# Shaping a helical minibinder to an ArsR-type protein

A lone histidine, set in a loop among helices rich in nonpolar side chains, was the most distinctive residue of the site studied here. The target was an HTH arsR-type domain-containing protein from Bacilli, and the binder was a 67-residue miniprotein with three helices.

Target sequence: MTDYTTLQHDFYELSDFFIALGDKKRQAIIIRLLEEENCTGLQVPSLLEITNLSRPAISHHLKILKEAKIVKLRQEGTKNYYYLDHKQTEIKKLQCFLNKVVNIMNEKENV

Starting binder: SNKKFKYTLAKGLAIEIVIIDSKEEGESKEEIEKKVKRIFKAAEKVSNDPSLTGKEVLEILLKAANQ

The two are predicted to dock like this:
Amino acid sequence: MTDYTTLQHDFYELSDFFIALGDKKRQAIIIRLLEEENCTGLQVPSLLEITNLSRPAISHHLKILKEAKIVKLRQEGTKNYYYLDHKQTEIKKLQCFLNKVVNIMNEKENV
Amino acid sequence: SNKKFKYTLAKGLAIEIVIIDSKEEGESKEEIEKKVKRIFKAAEKVSNDPSLTGKEVLEILLKAANQ
Repeated sequence: MTDYTTLQHDFYELSDFFIALGDKKRQAIIIRLLEEENCTGLQVPSLLEITNLSRPAISHHLKILKEAKIVKLRQEGTKNYYYLDHKQTEIKKLQCFLNKVVNIMNEKENV
Repeated sequence: SNKKFKYTLAKGLAIEIVIIDSKEEGESKEEIEKKVKRIFKAAEKVSNDPSLTGKEVLEILLKAANQ
């Protein structure tokens, strides 16, 4: 018997990360940042163009992504760049969750 | 290391997109599980390809989910 309640609880326990990923506008931001090879980052005007959001709306989304530790802010003089954060603790939490999902799916295949 | 981060994020994002889109289309839990399994299988093939951006990995995973 597959226990979707346990998987749902595990997903909820990692919720800040998945809540941050669950919005289509934040997904667009992350997808654009995933395109960059060098983690240089993007300035707010570039993100406004990509998302077609107002400046207050983009600021709100960037705050959520920062608090979820998905993006960081880097300052060079007056320029602010938002880039993907590579903190290993958050990556390991996601990897552990994804491994649990795979293990549950493999158990179903053996039934 | 930075590449592993982007691949892990792309995999998590691919799964989230599939779940959201499949629920909006009314697909069964079994169909969602099949799509997620296809994502994991495709991820094994692309996880060490240095020529792929994170976006390209995401696109490959999403295409695999819908085969």

All structures and binding effects were computed rather than measured, and they may be mistaken. Each trial was compared with the parent, meaning the best design up to that point. The first parent, the starting binder, could not be placed reliably on the target, so its contacts were unknown.

## The binder's second helix

Trial 1 made K37Q, removing a positive charge from a position with no established partner. Predicted binding was essentially unchanged, and the mutation was not kept. Gln37 only grazed the target's Met105 and Glu109, probably too lightly to matter.

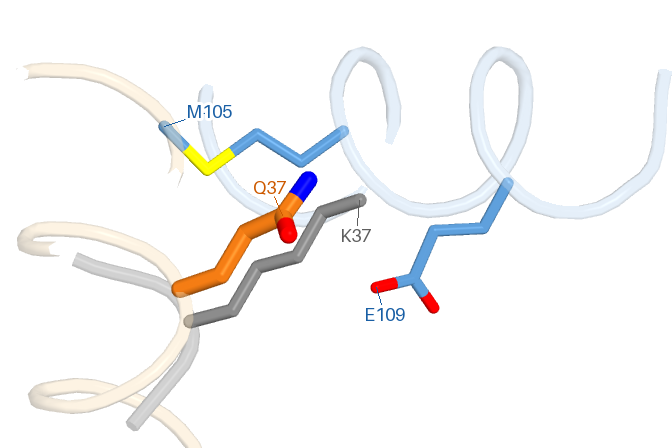
K37Q near the target's Met105 and Glu109, with the old side chain in gray, the new one in orange and target residues in blue. Here and below, any dashes link polar atoms that lie close in one sampled model; the text counts only contacts that most of the models share.

## The middle of the first helix

In trial 2, E16D shortened an acidic side chain whose contacts were unknown. The calculation disfavored it. The binder's placement stayed uncertain, but aspartate keeps the charge and suits a helix less well than glutamate, which may have been the cost.

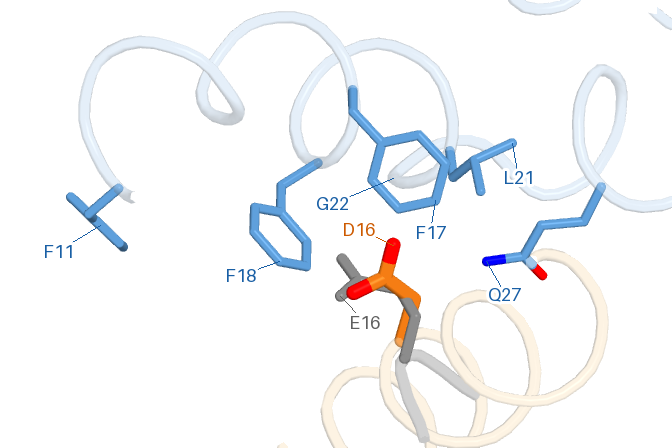
E16D with the target's Phe17, Phe18, Leu21 and Gln27.

Trial 3, I17N, replaced an isoleucine, also without known partners, with a small amide. This was predicted to weaken binding. No dependable complex emerged, so the loss of nonpolar surface was only a plausible explanation.

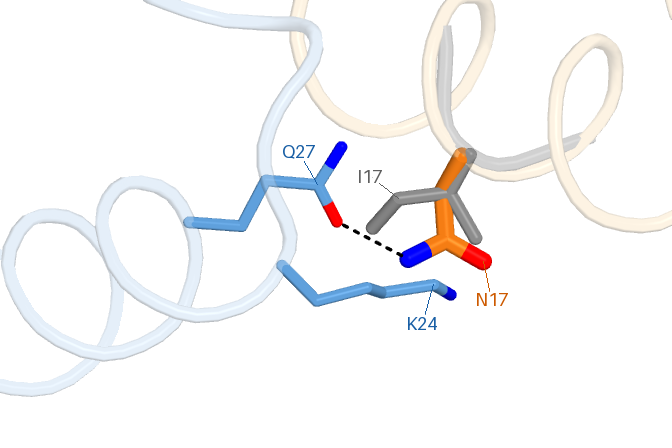
I17N with the target's Lys24 and Gln27.

One helical turn earlier, trial 4 introduced L13Q at another position with undefined contacts. The mutation was expected to reduce affinity. The binding mode remained unresolved, though glutamine may have been a poor substitute for leucine's shape and hydrophobicity.

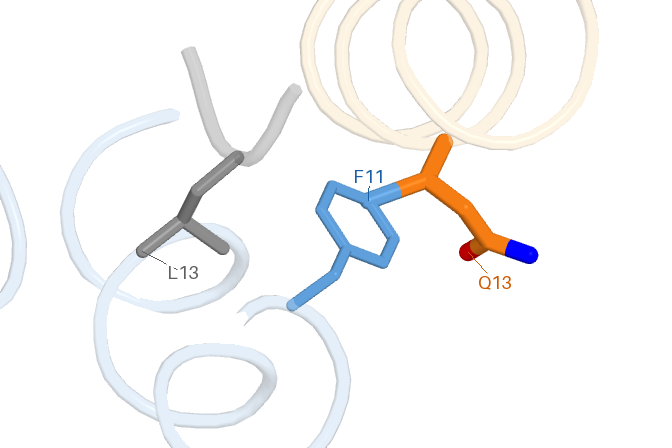
L13Q near the target's Phe11, with the old binder superimposed on the new pose.

## Opposite the target's C-terminal helix

Trial 5 tested F40L in the binder's second helix, where the phenylalanine had no assigned contacts. The calculation was indifferent, and the parent was retained. Leu40 rested against the target's Val102, suggesting that a smaller nonpolar residue could fit here without adding anything.

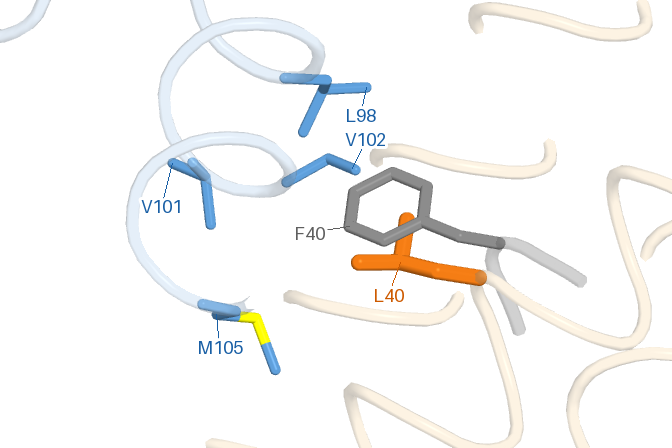
F40L with the target's Leu98, Val101, Val102 and Met105.

## Along the first helix

In trial 6, L9F put an aromatic ring in place of a leucine whose partners were still unknown. Binding was predicted to weaken. The ring may have been too bulky, but the model was too uncertain to show this.

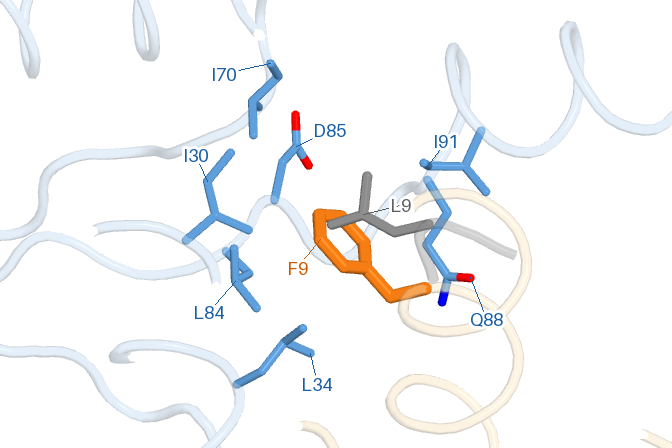
L9F with the target's Ile30, Leu34, Ile70, Leu84 and Ile91.

Trial 7 combined L13W/E16Y, installing large aromatics at neighboring positions that lacked defined contacts. The pair was disfavored by the calculation. The variant found no convincing position on the target, and neither mutation could be blamed individually.

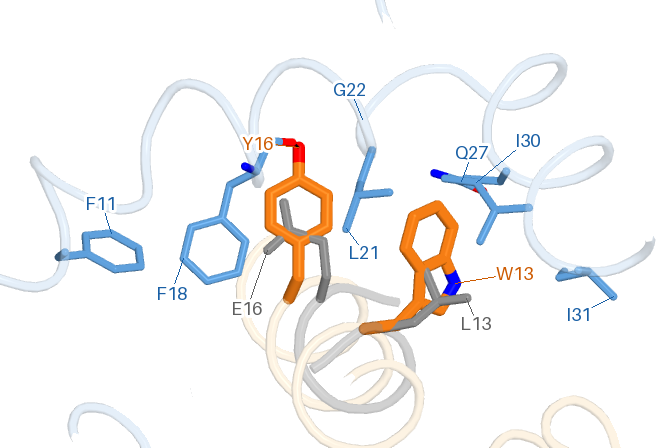
L13W/E16Y with the target's Phe18, Leu21, Gln27 and Ile30.

Farther along, trial 8 made D21Y, exchanging a short acid with no known partner for an aromatic residue. A reduction in affinity was expected. The docking again stayed ambiguous, so no particular contact could account for the result.

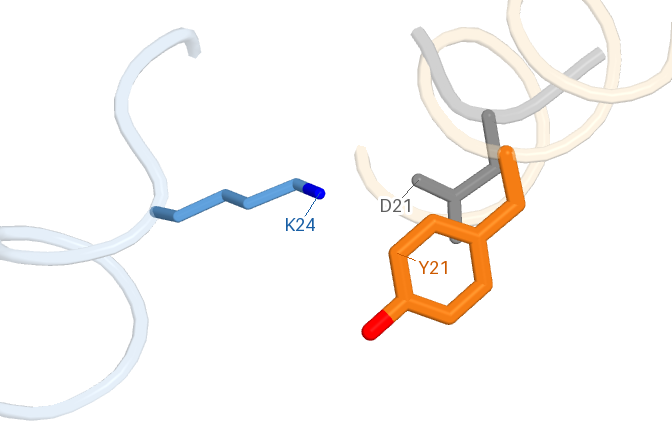
D21Y near the target's Lys24.

Trial 9 revisited the binder's Glu16, its contacts still unknown, with E16M. This was predicted to strengthen binding, and the variant became the parent. The binder now had a well-defined placement, with Met16 lying against the target's Phe18 and Leu21. A flexible, uncharged chain probably suited this nonpolar patch better than either glutamate or aspartate. The earlier tyrosine had come with a second mutation, so it said little about size.

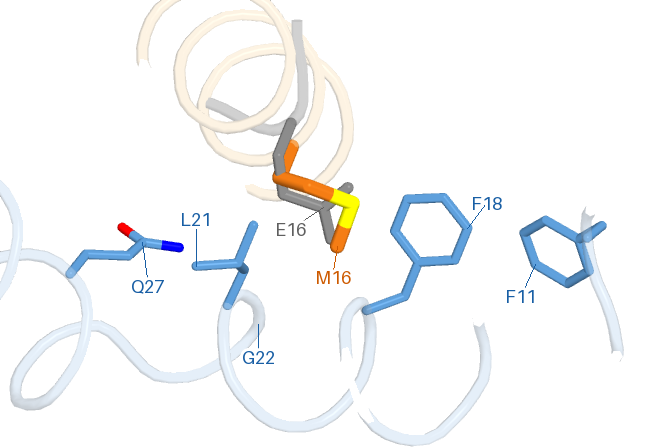
E16M with the target's Phe18, Leu21, Gly22 and Gln27.

## The nonpolar contacts of positions 40 and 17

In the new parent, the binder's Phe40 lay across the target's Leu98, Val101, Val102 and Met105. Trial 10 changed it by F40T, which the calculation strongly disfavored. The complex lost its definition, probably because a small, polar, beta-branched residue could not cover that broad hydrophobic surface.

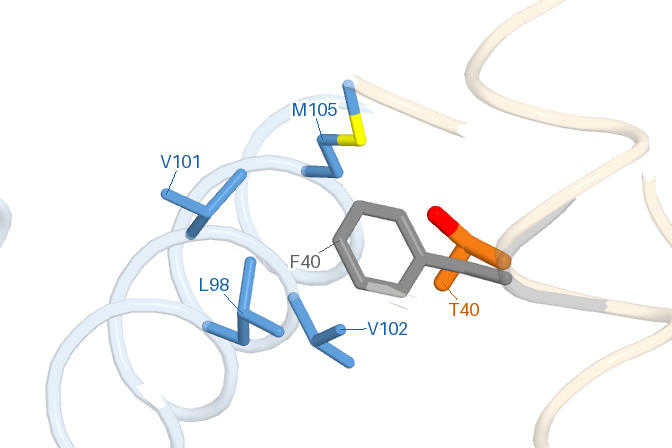
F40T with the target's Leu98, Val101, Val102 and Met105, the variant superimposed on the earlier design's pose.

Trial 11, F40I, replaced the same ring and its contacts with a fully nonpolar side chain. Binding was predicted to weaken sharply, and the placement again became unreliable. Hydrophobicity alone therefore seemed insufficient. Isoleucine and threonine both branch next to the backbone, which may fit poorly here. Leucine branches farther out and had been neutral, although in a parent that was itself poorly placed.

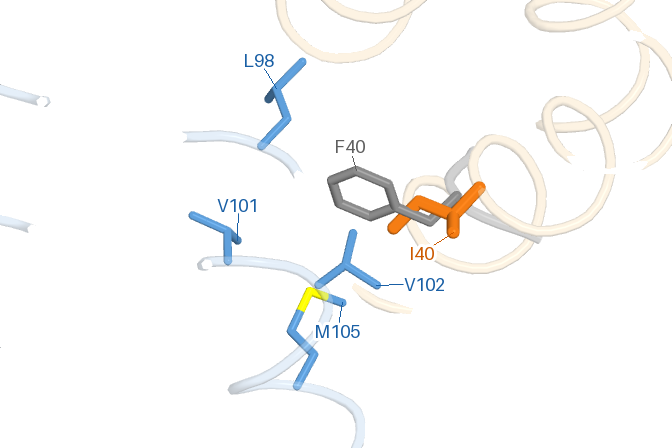
F40I with the target's Leu98, Val101, Val102 and Met105.

Back in the first helix, trial 12 made I17W where the isoleucine touched the target's Gln27. A large loss of affinity was expected. No credible binding mode remained, perhaps because the indole was too big. Together with the asparagine result, this suggested a need for a medium-sized nonpolar residue.

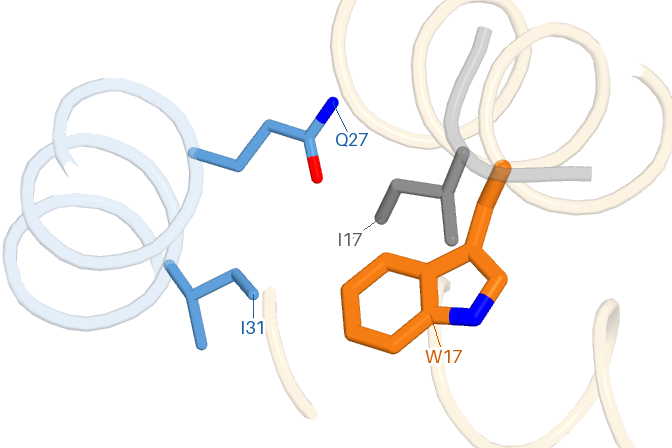
I17W with the target's Gln27 and Ile31.

## The two ends of the first helix

Trial 13 paired F5Y/I20V. The binder's Phe5 had sat against the target's Leu84, Asp85, His86 and Ile91, while Ile20 had touched Gly22. The calculation strongly favored the pair, and both mutations were carried forward. Tyr5 kept the same neighbors, and Val20 met the target's Lys24 as well as Gly22. Meanwhile, the binder's Gly54 and Lys55 lost their backbone hydrogen bonds with the target's Leu34. A hydroxyl may have suited the polar loop, or a smaller residue may have let the helix settle beside the glycine. The contacts did not explain so large a gain, and neither mutation was tested alone.

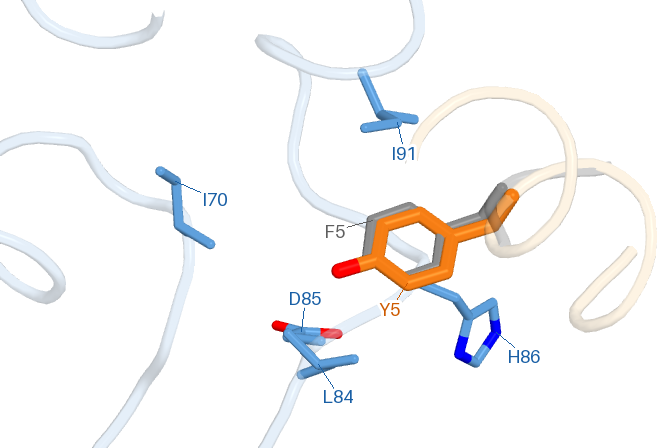
F5Y with the target's Leu84, Asp85, His86 and Ile91.

## Charged residues at the rim

In trial 14, K41R altered a second-helix lysine that had no consistent contact with the target. Expected affinity stayed about level, so the parent stood. Arg41 did form a salt bridge with the target's Glu109, but exposed ion pairs compete with water, and this one apparently added little.

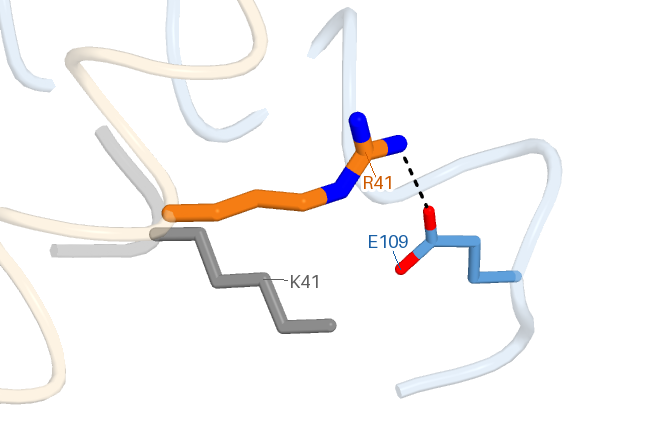
K41R near the target's Glu109.

Trial 15, E24R, reversed the charge of a binder glutamate that lay against the target's Lys24 and formed a salt bridge with it. The mutation was predicted to weaken binding greatly. The variant could no longer be positioned with confidence, most likely because attraction to the lysine had become repulsion.

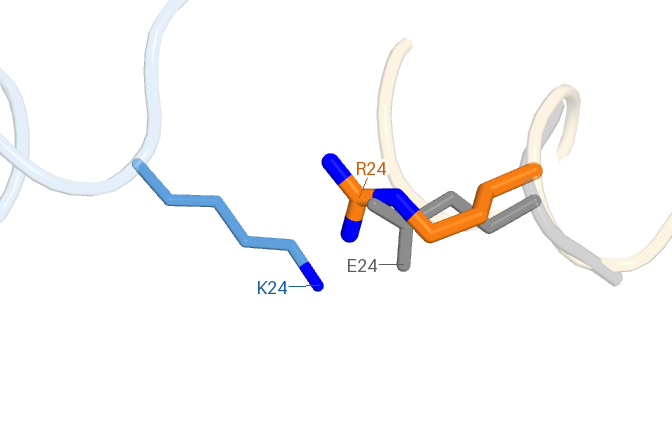
E24R near the target's Lys24, with the variant superimposed on the earlier design's pose.

## Beside the target's loops

Trial 16 made K6H near the start of the first helix. The binder's Lys6 had touched the target's Leu34 and donated hydrogen bonds to the backbone of Glu36 and Glu37. The change was expected to enhance affinity, and it was kept. His6 still touched Leu34 but now hydrogen-bonded to the target's His86, while the binder's Tyr5 lost contact with Asp85. A compact ring may have bridged these target residues at less cost than holding a long, charged lysine in place.

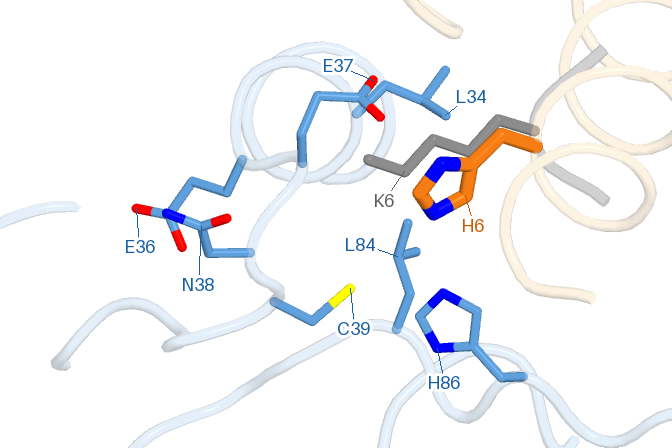
K6H with the target's Leu34, Glu36, Glu37 and His86.

## The whole interface

The best design carried F5Y/K6H/E16M/I20V. It had a confidently modelled interface and was predicted to bind much more strongly than the starting binder.

Final binder: SNKKYHYTLAKGLAIMIVIVDSKEEGESKEEIEKKVKRIFKAAEKVSNDPSLTGKEVLEILLKAANQ

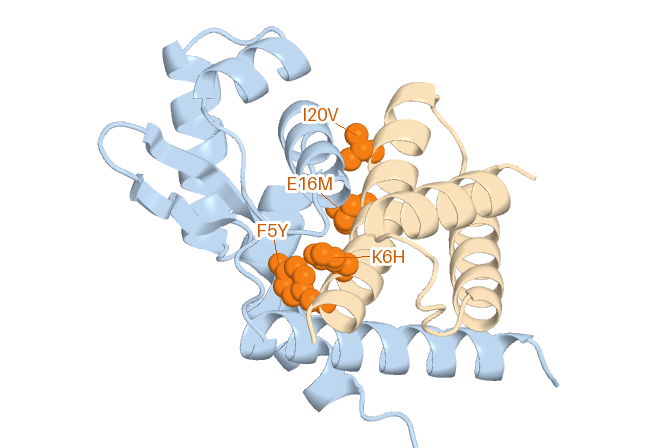
The final complex, with the target in pale blue, the binder in pale orange and the side chains that differ from the start as orange spheres.

The predictions favored a binder whose first helix laid well-fitted nonpolar side chains along the target. Position 16 called for a flexible hydrophobic residue, methionine, against the target's Phe18 and Leu21. Leucine was preferred at position 9, against the target's Phe17, Ile30 and Leu84, and at position 13, against Gln27 and Ile30. Isoleucine suited position 17, also beside Gln27. In the second helix, the broad ring of Phe40 covered the target's surface from Leu98 to Met105.

At the edges, the calculations favored histidine at position 6, hydrogen-bonded to the target's His86, and acids at positions 21 and 24, both paired with the target's Lys24. Tyrosine at position 5 and valine at position 20 were supported only as a pair.

The choices to avoid, according to the predictions, were acids at position 16, polar amides at 13 and 17, larger aromatics at 9, 17 and 21, beta-branched residues at 40, and a positive charge facing the target's Lys24. An extra salt bridge at the rim brought no clear predicted gain.